# Fitting a helical minibinder to a DUF4157 protein

The target is a DUF4157 domain-containing protein from Acidimicrobiia, and the sequence here may be just one domain of it. Its binding site spans several strands, the neighboring loops and a helical patch.

Target sequence: MTGLAGGGEGRSGRGGGRGRRRRWQPMWVERADDHVIWVGGPVPPGAAGWTLGSLVIVRRRFASHQLLLAHEAEHVRQWREKGVVGFLAWYLAGYLRGRLLGYNHGAAYRRIPAEIQADWRSRRATGMGATGSPCSG

Starting binder, 74 residues: EKSIEELARELVSAMREGSPESGYRKKELMAQLMRKVREALGVEPDEEGEEKVMAGVFPLIFPYAFLLDFEENQ

The binder's helix 2 lies across the target's Val29, Val36, Trp38 and Leu55. Helix 3 runs from the target's Pro42–Pro45 loop past Trp50 to Val84, Val85 and Leu88, while helix 1 reaches Leu52 and Trp79.

All structures and binding effects described here come from prediction, not measurement. Each step makes one or more swaps in the parent, meaning the best design so far. Swaps always refer to the binder.

## Around the target's proline loop and strands

Q: The binder's Met34, in helix 2, rests on the target's Pro42. What does M34I do?

A: It is predicted to be very harmful, and no reliable bound pose emerges. Isoleucine is also hydrophobic, but it is shorter and branches close to the backbone, so this spot probably needs methionine's reach or flexibility.

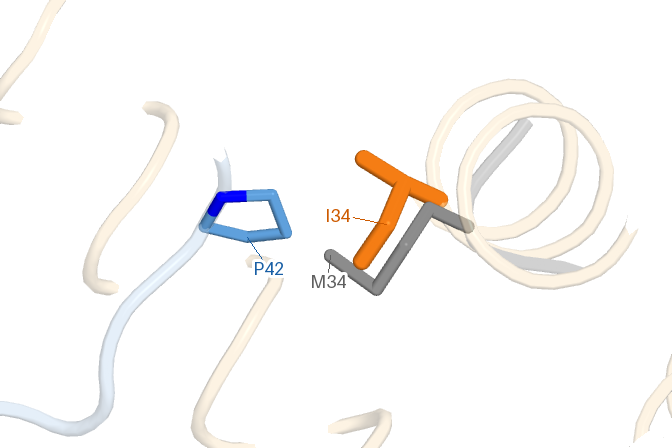
Close-up of M34I beside Pro42, with the old side chain in gray, the new one in orange and target residues in blue. Only one of the repeated predictions is pictured each time, with dashes for its possible hydrogen bonds; the text goes by what most predictions agree on, which may be fewer bonds.

Q: The binder's Pro20 touches the target's Arg31 and Asp34, Lys26 hydrogen-bonds to Ser54 and leans on Leu55, and Phe62 grazes Leu52. How do P20Q, K26Y and F62N fare together?

A: The variant badly underperforms in silico and cannot be placed with confidence. A rigid tyrosine may crowd the strand surface, or asparagine may suit its oily surroundings poorly, but the effects cannot be separated.

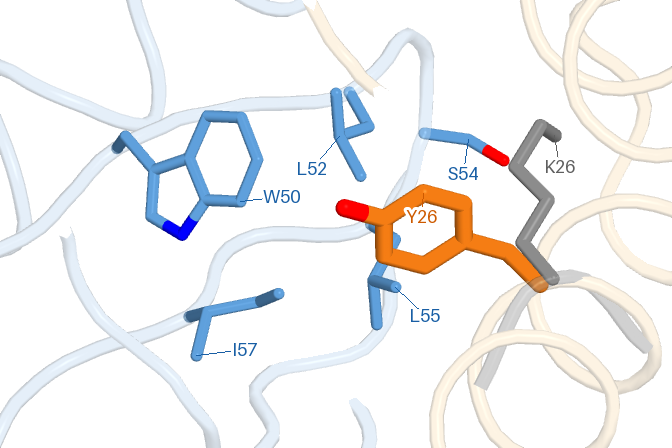
K26Y, overlaid on the parent's pose, with the target's Trp50, Leu52, Ser54 and Leu55.

Q: The binder's Ser22 hydrogen-bonds to the target's Ser54, Met54 nestles among Pro42, Val43, Pro44 and Trp50, and Phe70 meets Val85. What follows from S22G, M54I and F70P?

A: They are predicted to destabilize the complex severely, leaving no dependable pose. Glycine and proline both tend to weaken helices, and isoleucine may not fill the hollow that methionine occupies. Any of these could be responsible.

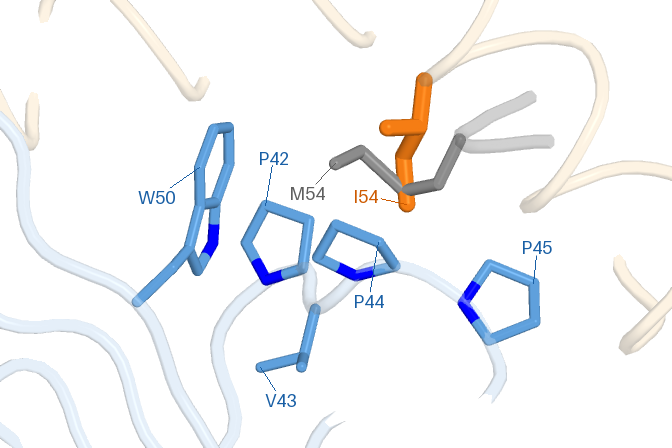
M54I beside the target's Pro42–Pro45 loop and Trp50.

Q: In helix 2, Pro20 contacts the target's Arg31 and Asp34, Gly23 makes a backbone hydrogen bond to Ser54, and Lys27 lies on Val29, Trp38 and Leu55. What about P20V, G23A and K27I?

A: The set is predicted to be harmless but no real improvement, so the parent stays. The binder's Val20 and Ile27 keep the old partners, while Ala23 trades the hydrogen bond for packing on the target's Val36 and Leu55. Gains and losses may simply cancel.

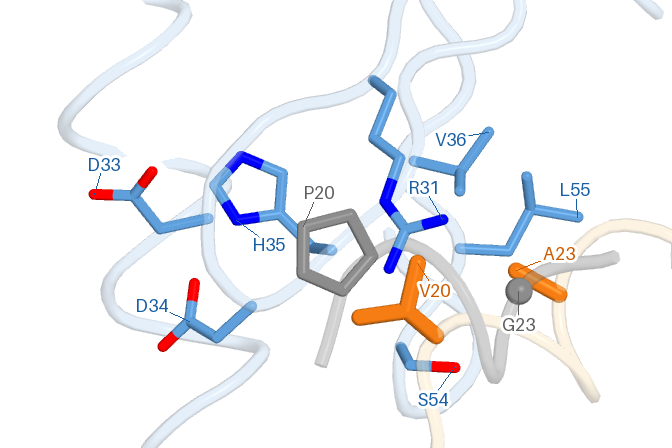
P20V and G23A near the target's Arg31, Asp34, Val36, Ser54 and Leu55.

Q: Besides the binder's Gly23 bond to the target's Ser54, Ala55 touches the target's Pro45 and Phe62 brushes Leu52. How does G23A do alongside A55N and F62Y?

A: The combination is expected to hurt greatly, and no credible pose results. Since G23A was tolerated in the previous step, suspicion falls on the other swaps, which both add polar groups near hydrophobic surface.

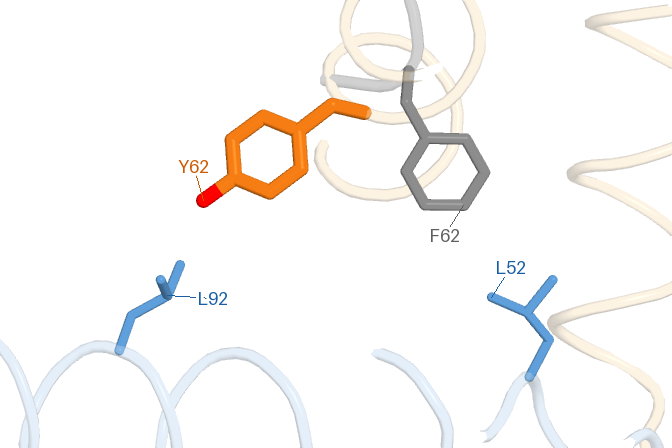
F62Y, overlaid on the parent's pose, near the target's Leu52 and Leu92.

Q: The binder's Tyr24 covers the target's Val29 and Val36, Ala55 sits against Pro45, and Phe70 against Val85. What happens with Y24T, A55G and F70L?

A: This variant is predicted to bind far more weakly, with no trustworthy placement. Every swap shrinks a side chain that touches the target, so lost packing is a plausible shared cause.

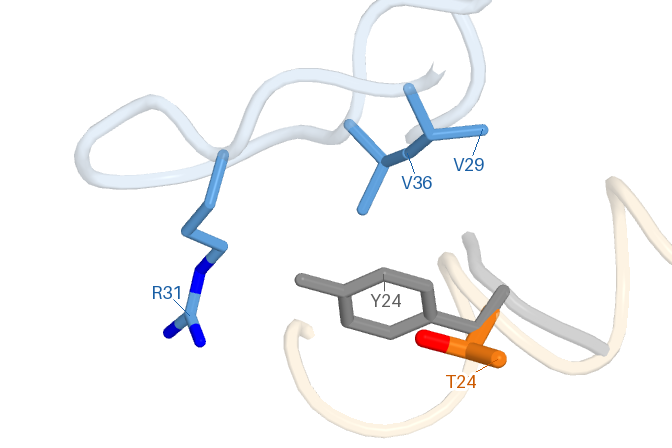
Y24T, overlaid on the parent's pose, with the target's Val29, Arg31 and Val36.

## From the target's Leu52 and Leu55 to its helical patch

Q: The binder's Lys26 hydrogen-bonds to the target's Ser54 and lies against Leu55. What does K26M do by itself?

A: It is expected to help, and the variant becomes the parent. Met26 gives up the hydrogen bond but contacts both of the target's leucines, Leu52 and Leu55. A flexible, uncharged chain probably suits this greasy patch better than a positive charge does. Farther away, the binder's Phe62 picks up the target's Leu88, and Asp69 picks up Val85.

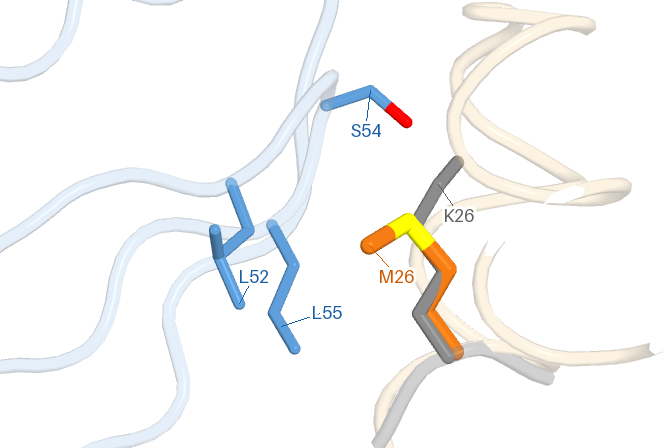
K26M with the target's Leu52, Ser54 and Leu55.

Q: The backbone of the binder's loop residue Gly18 hydrogen-bonds to the target's Arg80. Tyr24 spans Val29, Arg31 and Val36, and Asp69 touches Val85. How do G18L, Y24L and D69M fare?

A: Together they underperform in silico. The binder's Leu18 packs against the target's Gly53, Trp79 and Arg80 without the hydrogen bond, Leu24 retains only Val36, and Met69 hardly reaches Val85. Bonds from binder positions 22 and 23 to Ser54 also vanish. The added hydrophobic contact apparently does not repay these losses.

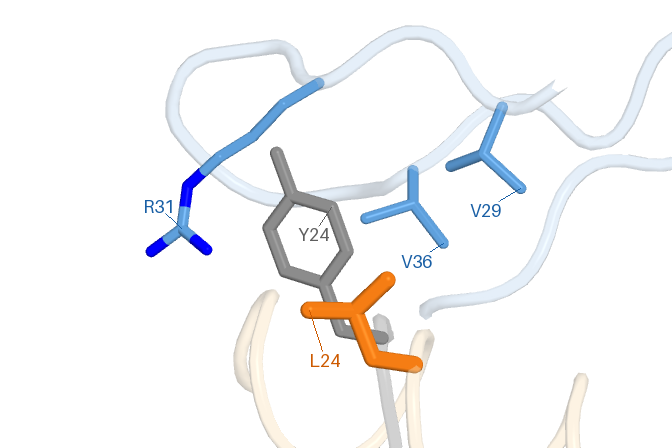
Y24L beside the target's Val29, Arg31 and Val36.

Q: The binder's Ser22 bonds to the target's Ser54, Phe58 rests on Trp50, and Ala65 skims Val84, Val85 and Leu88. What is the effect of S22L, F58L and A65R?

A: They are predicted to be highly harmful, and the binder finds no convincing pose. A long, charged arginine facing hydrophobic residues is one likely problem, though the other swaps may contribute.

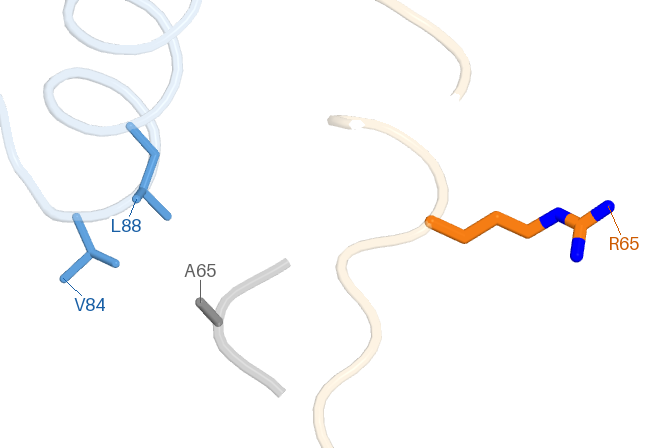
A65R, overlaid on the parent's pose, near the target's Val84 and Leu88.

Q: The binder's Arg16, in helix 1, touches the target's Val84, Pro20 meets Arg31 and Asp34, and Phe62 meets Leu88. What do R16Q, P20S and F62Y do?

A: They are predicted to destabilize the complex. The binder shifts: Gln16 stays on the target's Val84, Ser20 moves to His35, and Tyr62 adds Trp50 and Leu52. Meanwhile the binder's Met54 leaves Trp50, and Glu21 loses its salt bridge to Arg31. The new contacts may come at the expense of a better overall fit.

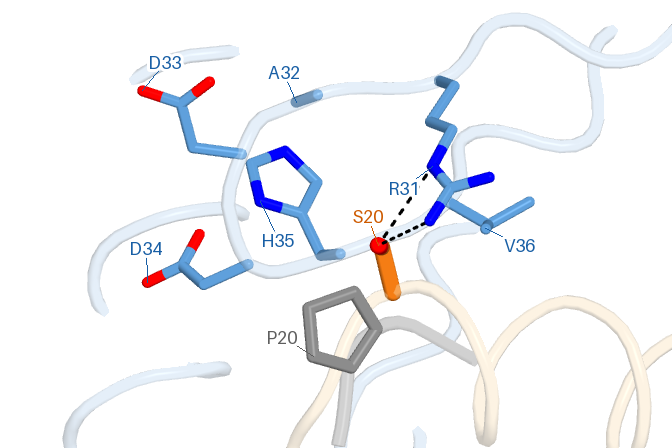
P20S beside the target's stretch from Arg31 to Val36.

Q: The binder's Pro20 contacts the target's Arg31 and Asp34, Lys27 contacts Val29, Trp38 and Leu55, and Glu50, in helix 3, has no lasting partner. What comes of P20V, K27I and E50D?

A: This design outperforms the parent in silico, and all three swaps are kept. Val20 and Ile27 hold the same target residues, and Asp50 remains unpaired. The binder even loses its Glu21 salt bridge and the bonds from positions 22 and 23 to the target's Ser54, so the contacts do not explain the gain. Isoleucine may suit its hydrophobic neighbors better than lysine, although P20V and K27I brought no net benefit when joined with G23A earlier.

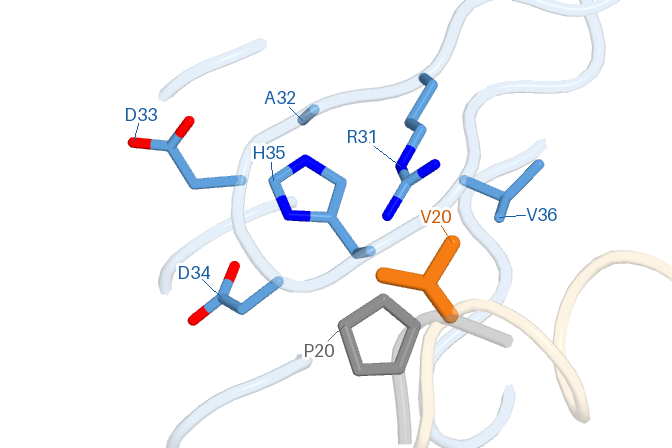
P20V with the target's Arg31, Asp34 and neighboring residues through Val36.

Q: The binder's Met15 bridges the target's Leu52, Trp79 and Val84, Arg16 touches Val84, and Phe58 lies on Trp50. How do M15Q, R16L and F58L perform?

A: The variant is predicted to bind more weakly. In a shifted pose, Gln15 keeps only the target's Leu52, Leu16 stays on Val84, and Leu58 touches Pro44 and Trp50. Putting a polar amide in methionine's hydrophobic pocket is a likely cost, though it is not tested alone.

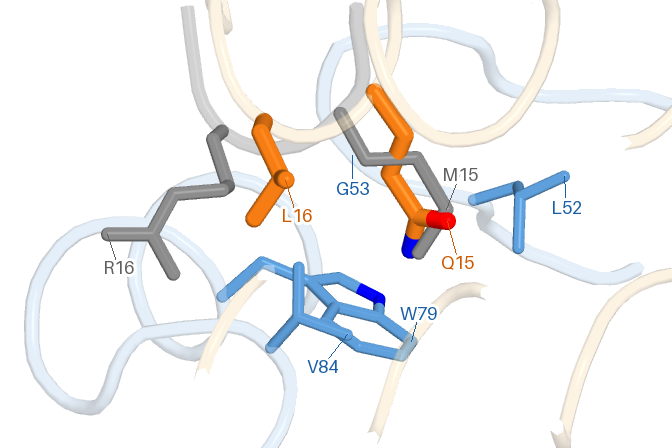
M15Q and R16L with the target's Leu52, Gly53, Trp79 and Val84.

## The binder's loops and the rim of the site

Q: Neither the binder's Pro45, in a loop, nor Pro63, in helix 3, holds a steady contact, while Asp69 touches the target's Val85. What do P45D, P63K and D69H do?

A: They are predicted to stabilize the complex and pass into the new parent. The binder's Asp45 forms a salt bridge with the target's Arg22, which lies in an arginine-rich stretch. His69 stays on Val85, and Lys63 has no regular partner. The charge pair is an appealing explanation, but removing a helical proline could also help.

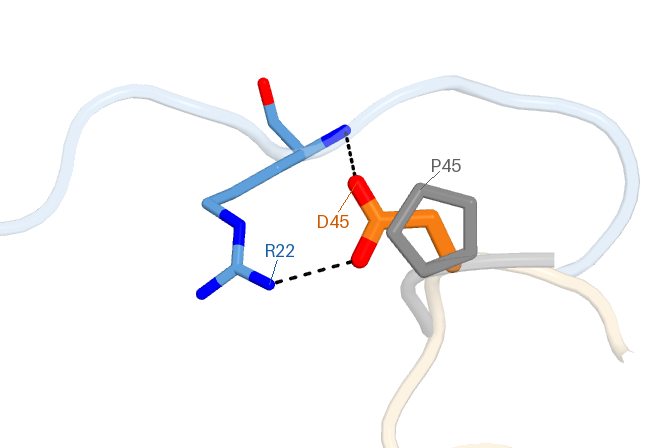
P45D and the target's Arg22, with the earlier binder overlaid on the new pose.

Q: The binder's Ser19 makes a backbone hydrogen bond to the target's Ser54, Met26 contacts Leu52 and Leu55, and Glu48 has no steady partner. What about S19A, M26E and E48L?

A: They are expected to make little difference and are not adopted. Ala19 keeps the backbone bond, which needs no serine side chain, and Leu48 stays unengaged. Glu26 loses the target's Leu52 but retains Leu55 and bonds to the Ser54 backbone, while the binder's Glu21 regains Arg31. Polar contacts may therefore offset lost packing here.

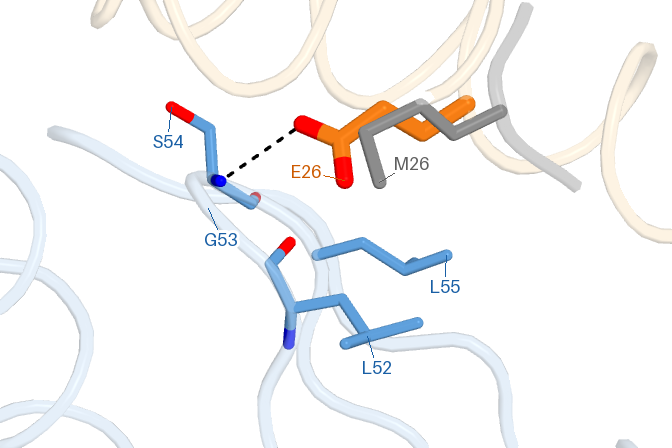
M26E with the target's Leu52, Gly53, Ser54 and Leu55.

Q: The binder's Arg16 rests on the target's Val84, Ser19 bonds to Ser54 through its backbone, and Ser22 only grazes Ser54. How do R16Q, S19V and S22R fare?

A: This set is expected to hurt. Gln16 keeps Val84, but Val19 merely brushes the target's Ser54 and Arg80, and the binder's new Arg22 finds no steady partner. The binder's Gly18 bonds to Ser54 instead. Branched valine may distort a loop that accepted alanine, though every variant replacing Arg16 has also lost ground.

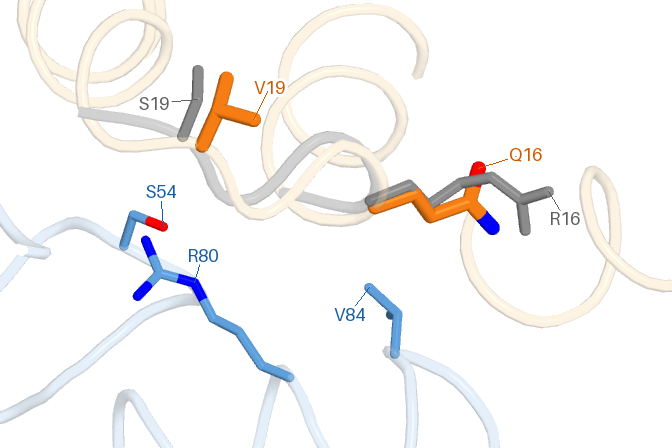
S19V and R16Q near the target's Ser54, Arg80 and Val84.

## Over the target's Val36 and Trp50

Q: The binder's Tyr24 covers the target's Val29 and Val36, Phe58 covers Pro44 and Trp50, and Ala65 lightly touches Val84, Val85 and Leu88. What follows from Y24N, F58N and A65S?

A: The swaps are predicted to be harmful. Asn24 scarcely reaches the target, Asn58 keeps only Trp50, and Ser65 remains a glancing contact. Small polar groups probably cover these hydrophobic surfaces poorly.

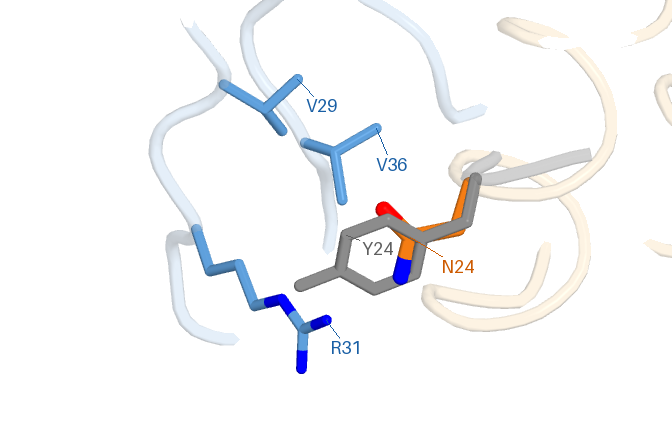
Y24N beside the target's Val29, Arg31 and Val36.

Q: The binder's Val20 contacts the target's Arg31 and Asp34, Ser22 skims Ser54, and Gly23 sits loosely by Val36, Ser54 and Leu55. What do V20Q, S22Y and G23T do?

A: In silico the variant roughly ties with the parent, which stays. Gln20 hydrogen-bonds to the target's Arg31, Thr23 packs against Val36, Ser54 and Leu55, and Tyr22 has no lasting contact. The binder's backbone bond to Ser54 passes from Ser19 to Gly18. This end of helix 2 seems to allow several comparable arrangements.

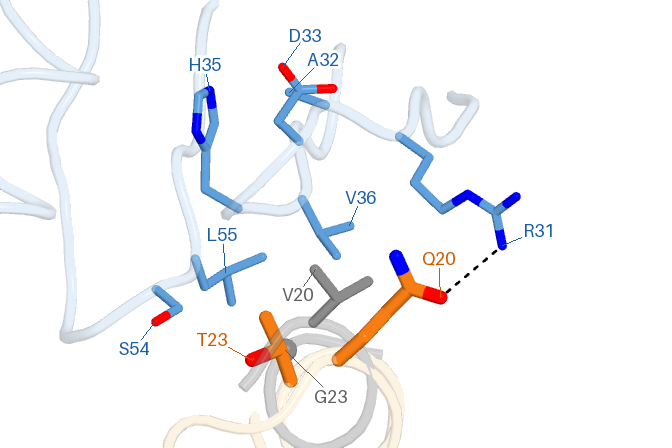
V20Q and G23T near the target's Arg31, Val36, Ser54 and Leu55.

Q: The binder's Ser22 grazes the target's Ser54, Phe58 lies on Pro44 and Trp50, and Phe62 on Leu88. What is the result of S22A, F58I and F62I?

A: The design is predicted to bind more tightly, and the swaps are carried forward. Ile58 keeps both partners and adds the target's Met1, while Ala22 and Ile62 touch only lightly. The binder's Met54 gains the target's Val43, and Phe66 gains Leu88. Helix 3 may settle better with these particular side chains, but smaller size alone is no explanation, since the variants with leucine or asparagine at 58 fell behind.

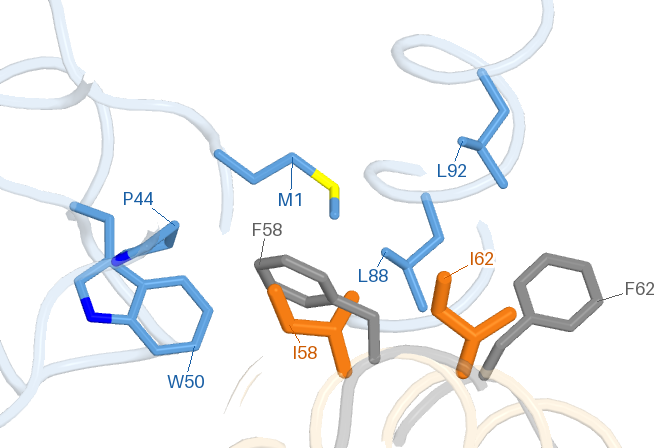
F58I and F62I with the target's Met1, Pro44, Trp50, Leu88 and Leu92.

## What this target wants from a binder

The best design overall comes from that last step and carries P20V, S22A, K26M, K27I, P45D, E50D, F58I, F62I, P63K and D69H. It far outperforms the starting binder in silico, and its interface is predicted with confidence.

Final binder: EKSIEELARELVSAMREGSVEAGYRMIELMAQLMRKVREALGVEDDEEGDEKVMAGVIPLIIKYAFLLHFEENQ

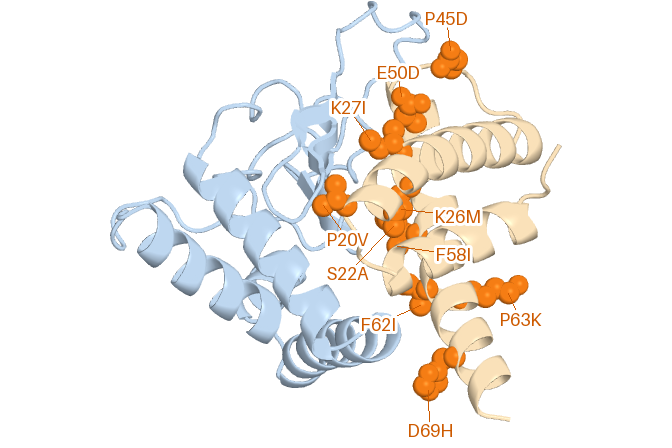
The whole final complex, with the target in pale blue, the binder in pale orange and side chains that differ from the start as orange spheres.

The predictions favor a broad hydrophobic face. In helix 2, that means Tyr24 over the target's Val29 and Val36, Met26 on Leu52 and Leu55, Ile27 and Met30 on Trp38, and Met34 on Pro42. The binder's Met54 and Ile58 cover the target's proline loop and Trp50, while Met15, Arg16, Phe66 and His69 meet the helical patch. Only the methionines at 26 and 34 are supported by single swaps, and glutamate at 26 is tolerated in combination.

At the rim, the predictions favor a binder loop whose Gly18 and Ser19 backbone can bond to the target's Arg80 and Ser54. They also favor acidic side chains near the target's Arg22, which pairs with the binder's Asp45 and Asp50 in the final model, although the binder's Arg38 brings a like charge close by.

The clearest swap to avoid is isoleucine at binder position 34. Grouped swaps also argue, less firmly, against shrinking Tyr24, replacing Arg16, Met54, Ala55 or Phe70, and placing polar side chains at 15, 58, 62 or 65.